# Recognition of a DUF4911 domain by an antibody Fv

The target is a DUF4911 domain-containing protein from Thermodesulfobacteriota, or one domain of it: MNKAMTGSITSKKQCSVLRIEIAPERIHFLKFILEGYDGLAILSTVDSRQGIVEIRYPLEIERDLKKILHNIEPQINKNIT

The starting Fv is: VH: QVQLVESGPGRVKPSQTLSLTCTVSGDSVSNIYKLWNWIRQPAGKELEWIGRINSRGRTTYNPSLKSRVTISVDRSKNEFSLTLNSVTAADTAVYFCGRLDPPLGFDYWGQGTLVTVSS VL: AIQMTQSPSTLSASVGDRVTITCRASQDISNYLAWYQQKPGKAPKLLIYDASNLESGVPTRFSGSGSGTEFTLTISSLQPDDFASYYCQQLKSLFTFGRGTKVEIK

Predicted starting complex, target first:
Amino acid sequence: MNKAMTGSITSKKQCSVLRIEIAPERIHFLKFILEGYDGLAILSTVDSRQGIVEIRYPLEIERDLKKILHNIEPQINKNIT
Amino acid sequence: QVQLVESGPGRVKPSQTLSLTCTVSGDSVSNIYKLWNWIRQPAGKELEWIGRINSRGRTTYNPSLKSRVTISVDRSKNEFSLTLNSVTAADTAVYFCGRLDPPLGFDYWGQGTLVTVSS
Amino acid sequence: AIQMTQSPSTLSASVGDRVTITCRASQDISNYLAWYQQKPGKAPKLLIYDASNLESGVPTRFSGSGSGTEFTLTISSLQPDDFASYYCQQLKSLFTFGRGTKVEIK
């Protein structure tokens, strides 16, 4: 439990990482969506051509983040056949 | 417990099509956090990644095989399949299906099935 | 495509030896590397993920290190169960495997 304390000179937050494959052309859309949700989840690319992205987020928002991802999944993970 | 099982014919004639199916239990091919893969290994040789498919059917193939390979998913049966066209003796190998968790790698493999290409 | 150069191809060792296997990537793959063990007639088994993290149920004598382009798998004290082939795999792009290292009894 390395939660930040109010007034501490060192602050450590527990962060989780989610790596997923999405359609490469939808990376900007996912970034926009995550930024619109208070900016708590940070998206970076592992391989932009293959659509592998990494989302770093505080563990306490994991349930909400996964709900968002499931809700928008058809928009970010196009059916190619 | 996650389990993957390959099925298909063990012998294919040259110039014909190799077809394999991987049946998944303990997880879903619709799982958006996983990638579903085919890997092969000729006897005494290195592992070769063939390709992968995600929960929505988006495929990525090894460039060396791309012209001959198709991978598909059947969500209703919880399966994914490999088709390799125009086979030769060089395609004789043990074929594995594998689940890839991108943070971890291939955490579950099938037991493998030998496919022999011969007349 | 990212090529993985794994060395040595074959290594002879005795029980109790410290064994080191190296893997070099043709470009920076950060820490996106896994190590596998494979015994004859069996599927590979995941040992190490993200270069240095031990998979659940893997003995602590196994360890991984490295980042960027240079990676090592170390077995601190080789056991009879450890005579097998070992593969690295990059997970940055297209998931290429190293050619393998066979660890044989001396």

Heavy- and light-chain residues carry the prefixes H: and L:, and target residues have none. Numbering runs sequentially along each chain. Every structure and effect here is predicted, and no binding measurement is involved.

The site combines strands bearing L18, R19, E21 and V46 with a helical flank bearing K66, E73 and N77. Each variant is made from, and compared with, the baseline, the best design so far.

## The charged strands and their rim

Combining H:R58->Y with L:D50->Y reduces predicted binding. Both original residues form salt bridges, H:R58 with E21 and L:D50 with R19. The variant has no reliable pose, but neutral tyrosines cannot reproduce either charge pair.

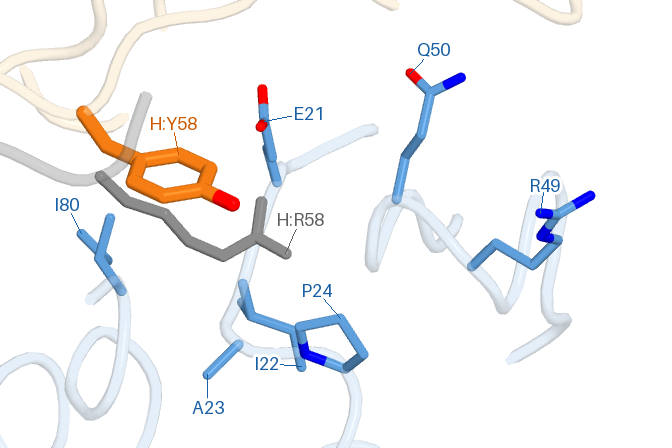
H:R58->Y near E21, P24 and I80, with the old side chain gray, the new one orange and target residues blue. In every panel, a dashed line is a polar contact in that particular model; the text counts only contacts that most of the models share.

The variant with H:Y33->L and L:S93->Q is expected to be a weaker binder. H:Y33 rests against L18, I20 and K66, while L:S93 hydrogen-bonds to D47. The new contacts are uncertain; leucine may cover less surface, and glutamine may overshoot its partner.

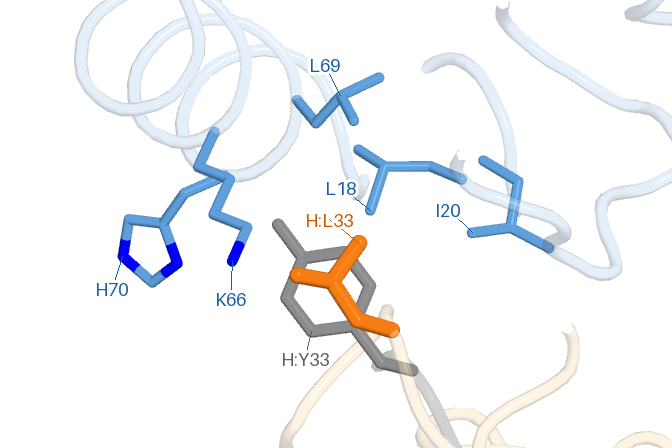
H:Y33->L beside L18, I20 and K66.

H:Y33->H with L:Y32->M is disfavored by the calculation. L:Y32 lies against R19 and V46 and hydrogen-bonds to E54. No dependable pose emerges, but methionine lacks the ring and hydroxyl that suit this mixed patch, and histidine offers a smaller ring at H:33.

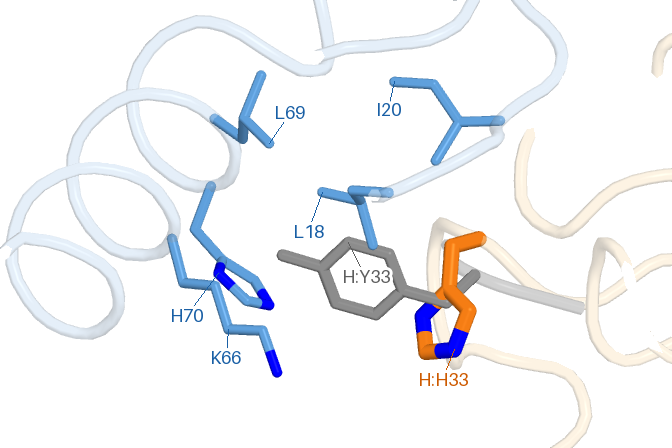
H:Y33->H laid onto the baseline pose, near L18, I20 and K66.

With H:G57->D and L:K92->R, predicted affinity rises, and this variant becomes the baseline. Arginine keeps lysine's hydrogen bond to the V46 backbone, while H:57 trades a glancing contact with I80 for one with N79. Elsewhere, H:Y33 gains a hydrogen bond to H70, H:N54 and H:R58 settle against E21, and H:R58 leaves P24. These adjustments may matter, since the substituted residues' own contacts explain little.

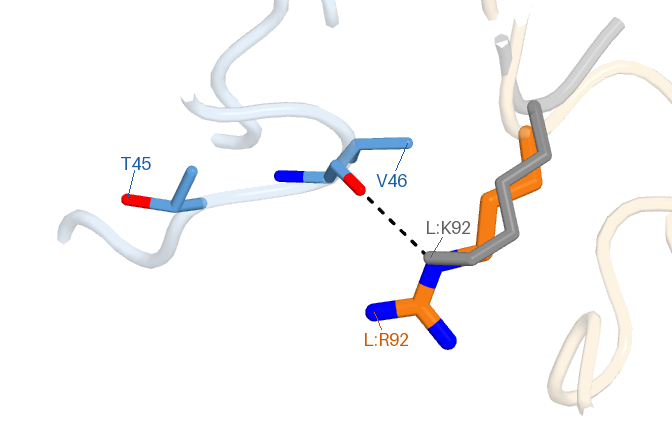
L:K92->R beside T45 and V46.

Together, L:Y32->Q, L:D50->F, L:R92->V and L:L94->R are predicted to be severely damaging. The old residues engage R19, V46, Q50 and E54, and the new ones cannot be placed reliably. A plausible cause is that R19 loses both an aromatic neighbor and a countercharge.

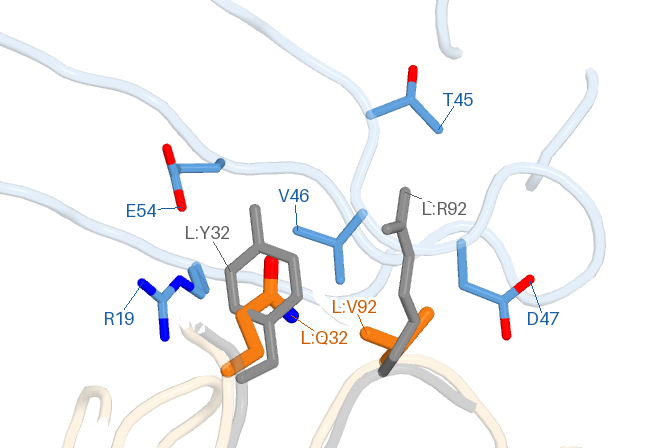
L:Y32->Q and L:R92->V laid onto the baseline pose, near R19, V46 and E54.

## The helical flank and the heavy-chain loops

Predicted binding is reduced by H:Y33->K, H:L35->E, L:S56->T and L:L94->F. The Fv adopts a different pose, in which lysine keeps none of tyrosine's contacts. H:35 moves from E21 to a hydrogen bond with H70, L:94 moves from Q50 to E73 and N77, and L:56 stays unengaged. Repulsion between the new glutamate and E21 could encourage the shift.

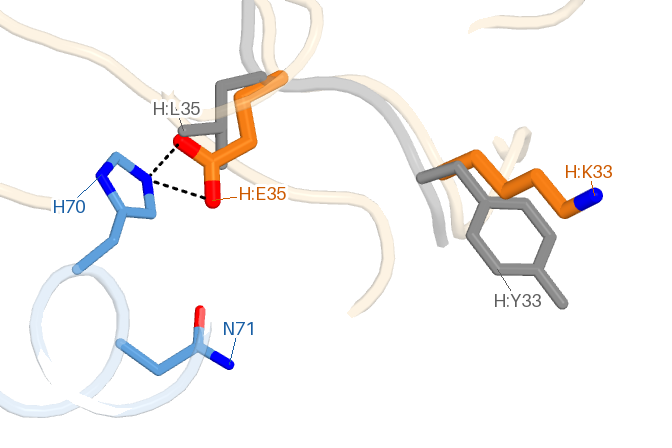
H:Y33->K and H:L35->E with H70 and N71, the old binder laid onto the new pose.

Pairing H:Y33->H with H:R56->V makes predicted affinity fall sharply. H:R56 forms a salt bridge with E73 and lies along P74 and N77. The new arrangement is unresolved, but valine has neither the reach nor the polarity to bond with E73.

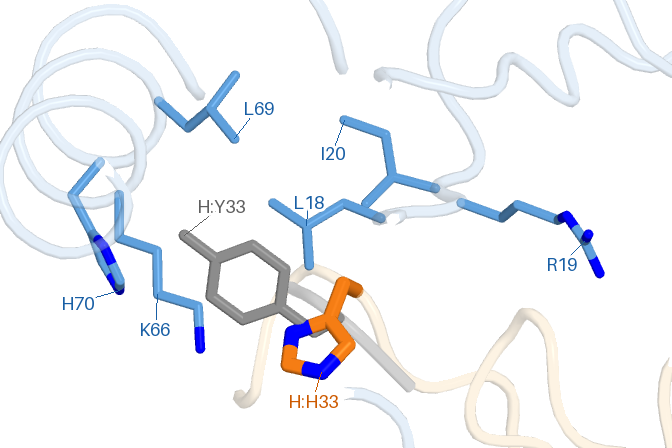
H:Y33->H overlaid on the baseline pose, beside I20, K66 and H70.

The calculation disfavors H:D57->G, a reversion, combined with H:F106->L. H:D57 only grazes N79, H:F106 has no lasting target contact, and the variant's pose is uncertain, so contacts do not explain the result.

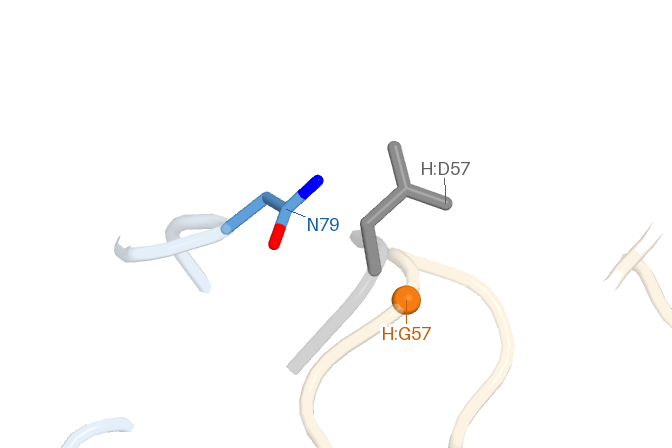
H:D57->G beside N79.

A variant carrying H:N54->D, H:T60->L, H:L104->I and L:Y32->W is expected to be a much weaker binder. H:N54 touches E21 and hydrogen-bonds to N77, whereas H:T60 and H:L104 make little or no contact. Without a trustworthy pose, two causes seem plausible: aspartate brings a negative charge near E21, and tryptophan lacks the hydroxyl suited to E54.

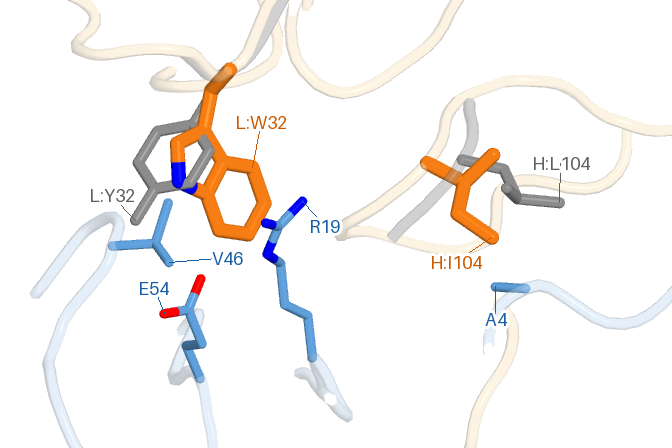
L:Y32->W and H:L104->I laid onto the baseline pose, near R19, V46 and E54.

H:I32->T, H:Y33->F, H:R56->I and L:L91->V greatly reduce predicted binding. In the baseline, H:I32 leans on L69, H70 and E73, and L:L91 just brushes V46. The new contacts are unknown, but threonine offers less nonpolar surface, and the groups able to bond with H70 and E73 disappear from H:33 and H:56.

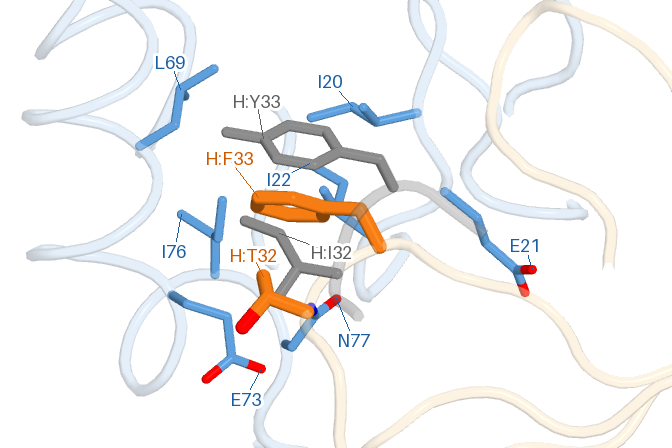
H:Y33->F and H:I32->T near I20, L69 and E73.

## Around E21

H:N54->M with L:Y49->W is strongly disfavored by the calculation. Framework residue L:Y49 has no persistent target contact in this baseline. No clear pose results, though methionine would be a poor replacement for the amide that bonds to N77.

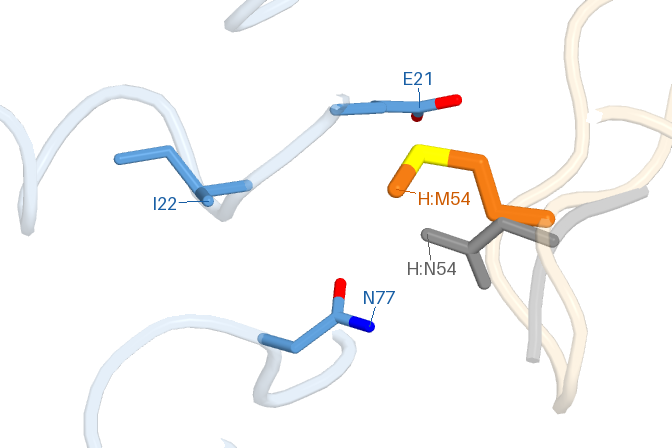
H:N54->M laid onto the baseline pose, near E21, I22 and N77.

Predicted affinity falls steeply with H:Y33->H and H:R58->L. Here H:R58 lies against E21 and A23. The variant cannot be positioned with confidence; leucine removes a positive charge beside E21, and histidine may not span tyrosine's patch from L18 to H70.

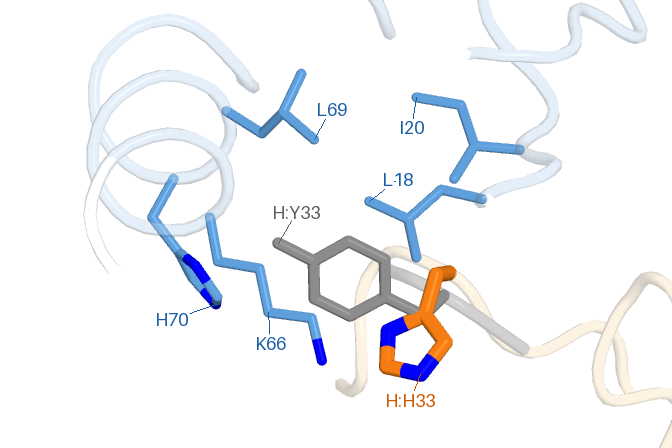
H:Y33->H superimposed on the baseline pose, among L18, K66 and H70.

The pair H:N54->E and H:D101->F is predicted to be highly damaging. The new geometry is uncertain, but glutamate, like aspartate, may repel E21 and disturb the bond to N77. H:D101 has no stable partner on the target here, so any effect there may be indirect.

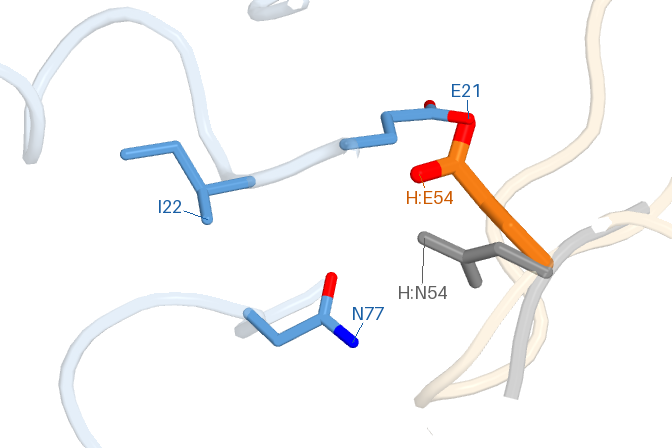
H:N54->E laid onto the baseline pose, near E21 and N77.

## CDR-H3 and the surrounding loops

H:P102->D with L:N31->K improves predicted binding, and both enter the baseline. Proline contacts R19 and forms a backbone hydrogen bond to it; aspartate instead rests on L18, while H:L104 replaces H:P103 against R19. L:31, previously out of contact, now holds a positive charge near R19 and R56. That looks unfavorable, so the CDR-H3 rearrangement may supply the gain, although neither substitution is tested alone.

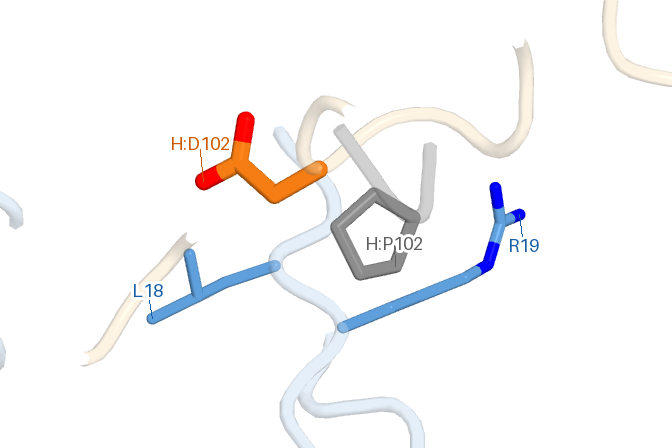
H:P102->D beside L18 and R19.

The variant with H:I32->L, H:R56->Q, H:P103->L and H:G105->S is expected to be a much stronger binder and becomes the baseline. On the helix, H:L32 reaches L69 as well as E73. H:Q56 replaces the E73 salt bridge with a hydrogen bond, and H:S55 bonds to E73 too, suggesting that neutral donors can serve this carboxylate.

In CDR-H3, where proline only skimmed R19, H:L103 makes a backbone hydrogen bond to it and lies against K3. H:S105 hydrogen-bonds to K3 where glycine had no partner, and H:L104 extends onto V46 and I52. This broader footprint plausibly outweighs losing the H:R58 salt bridge to E21 and the H:Y33 contact with L18, but no single substitution can take the credit.

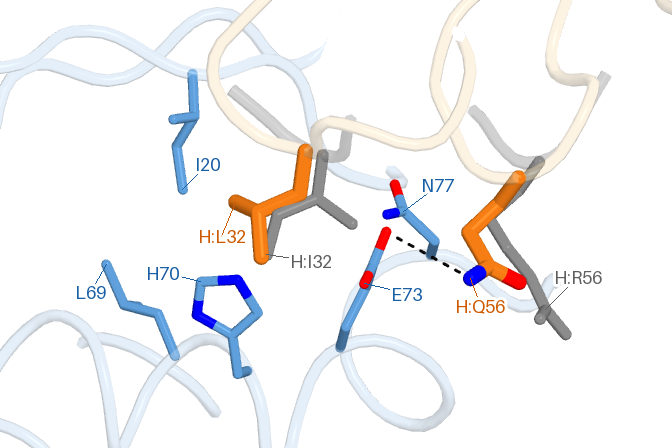
H:R56->Q and H:I32->L near L69, E73 and N77.

With H:Y33->I, H:Q56->Y, L:K31->Q and L:E55->D, predicted binding is greatly reduced. Isoleucine touches L18 and I20 but gives up L69 and K66, including tyrosine's hydrogen bond to the K66 backbone. H:Y56 retains N77 but loses E73, and the shorter L:D55 loses a salt bridge with K3. Any relief from removing the charge near R19 and R56 apparently cannot compensate.

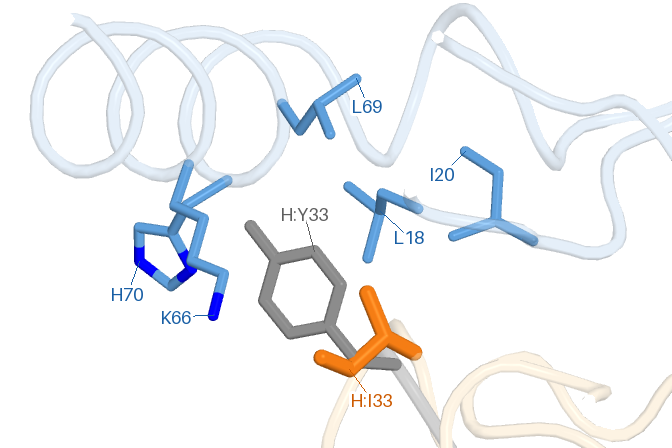
H:Y33->I beside L18, I20, K66 and L69.

## The interface as a whole

The best design carries H:I32->L, H:R56->Q, H:G57->D, H:P102->D, H:P103->L, H:G105->S, L:N31->K and L:K92->R. Its interface is confidently modelled, and its predicted binding is much improved over the start.

Its sequence is: VH: QVQLVESGPGRVKPSQTLSLTCTVSGDSVSNLYKLWNWIRQPAGKELEWIGRINSQDRTTYNPSLKSRVTISVDRSKNEFSLTLNSVTAADTAVYFCGRLDDLLSFDYWGQGTLVTVSS VL: AIQMTQSPSTLSASVGDRVTITCRASQDISKYLAWYQQKPGKAPKLLIYDASNLESGVPTRFSGSGSGTEFTLTISSLQPDDFASYYCQQLRSLFTFGRGTKVEIK

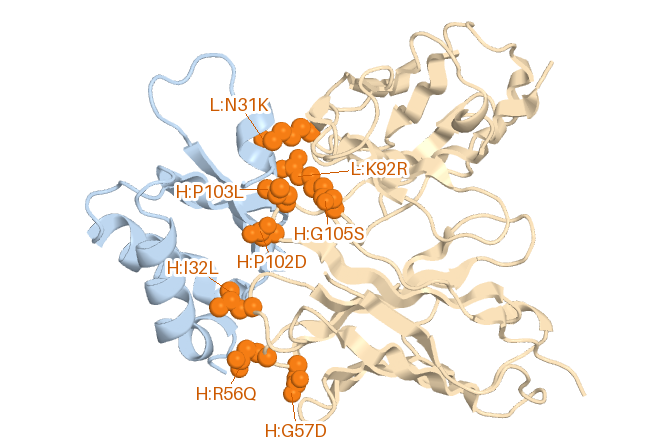
The whole complex, with the target pale blue, the binder pale orange and side chains that differ from the start as orange spheres.

On the strands, the predictions favor surrounding R19 with an acid at L:50, tyrosine at L:32 and CDR-H3 backbone hydrogen bonds, with leucine at H:104 covering V46 and I52. E21 suits a positive partner, H:R52, and a small neutral amide, H:N54. On the helical flank they favor leucine at H:32, tyrosine at H:33 and hydrogen-bond donors for E73 at H:55 and H:56. K3 offers a further anchor for H:L103, H:S105, L:Y49 and the acids H:D101 and L:E55.

The predictions disfavor variants that replace H:Y33 or L:Y32, put acids at H:35 or H:54 beside E21, remove the charge at L:50, or place hydrophobic or aromatic residues at H:56 or H:58. Because every variant combines substitutions, these preferences for individual positions remain inferences.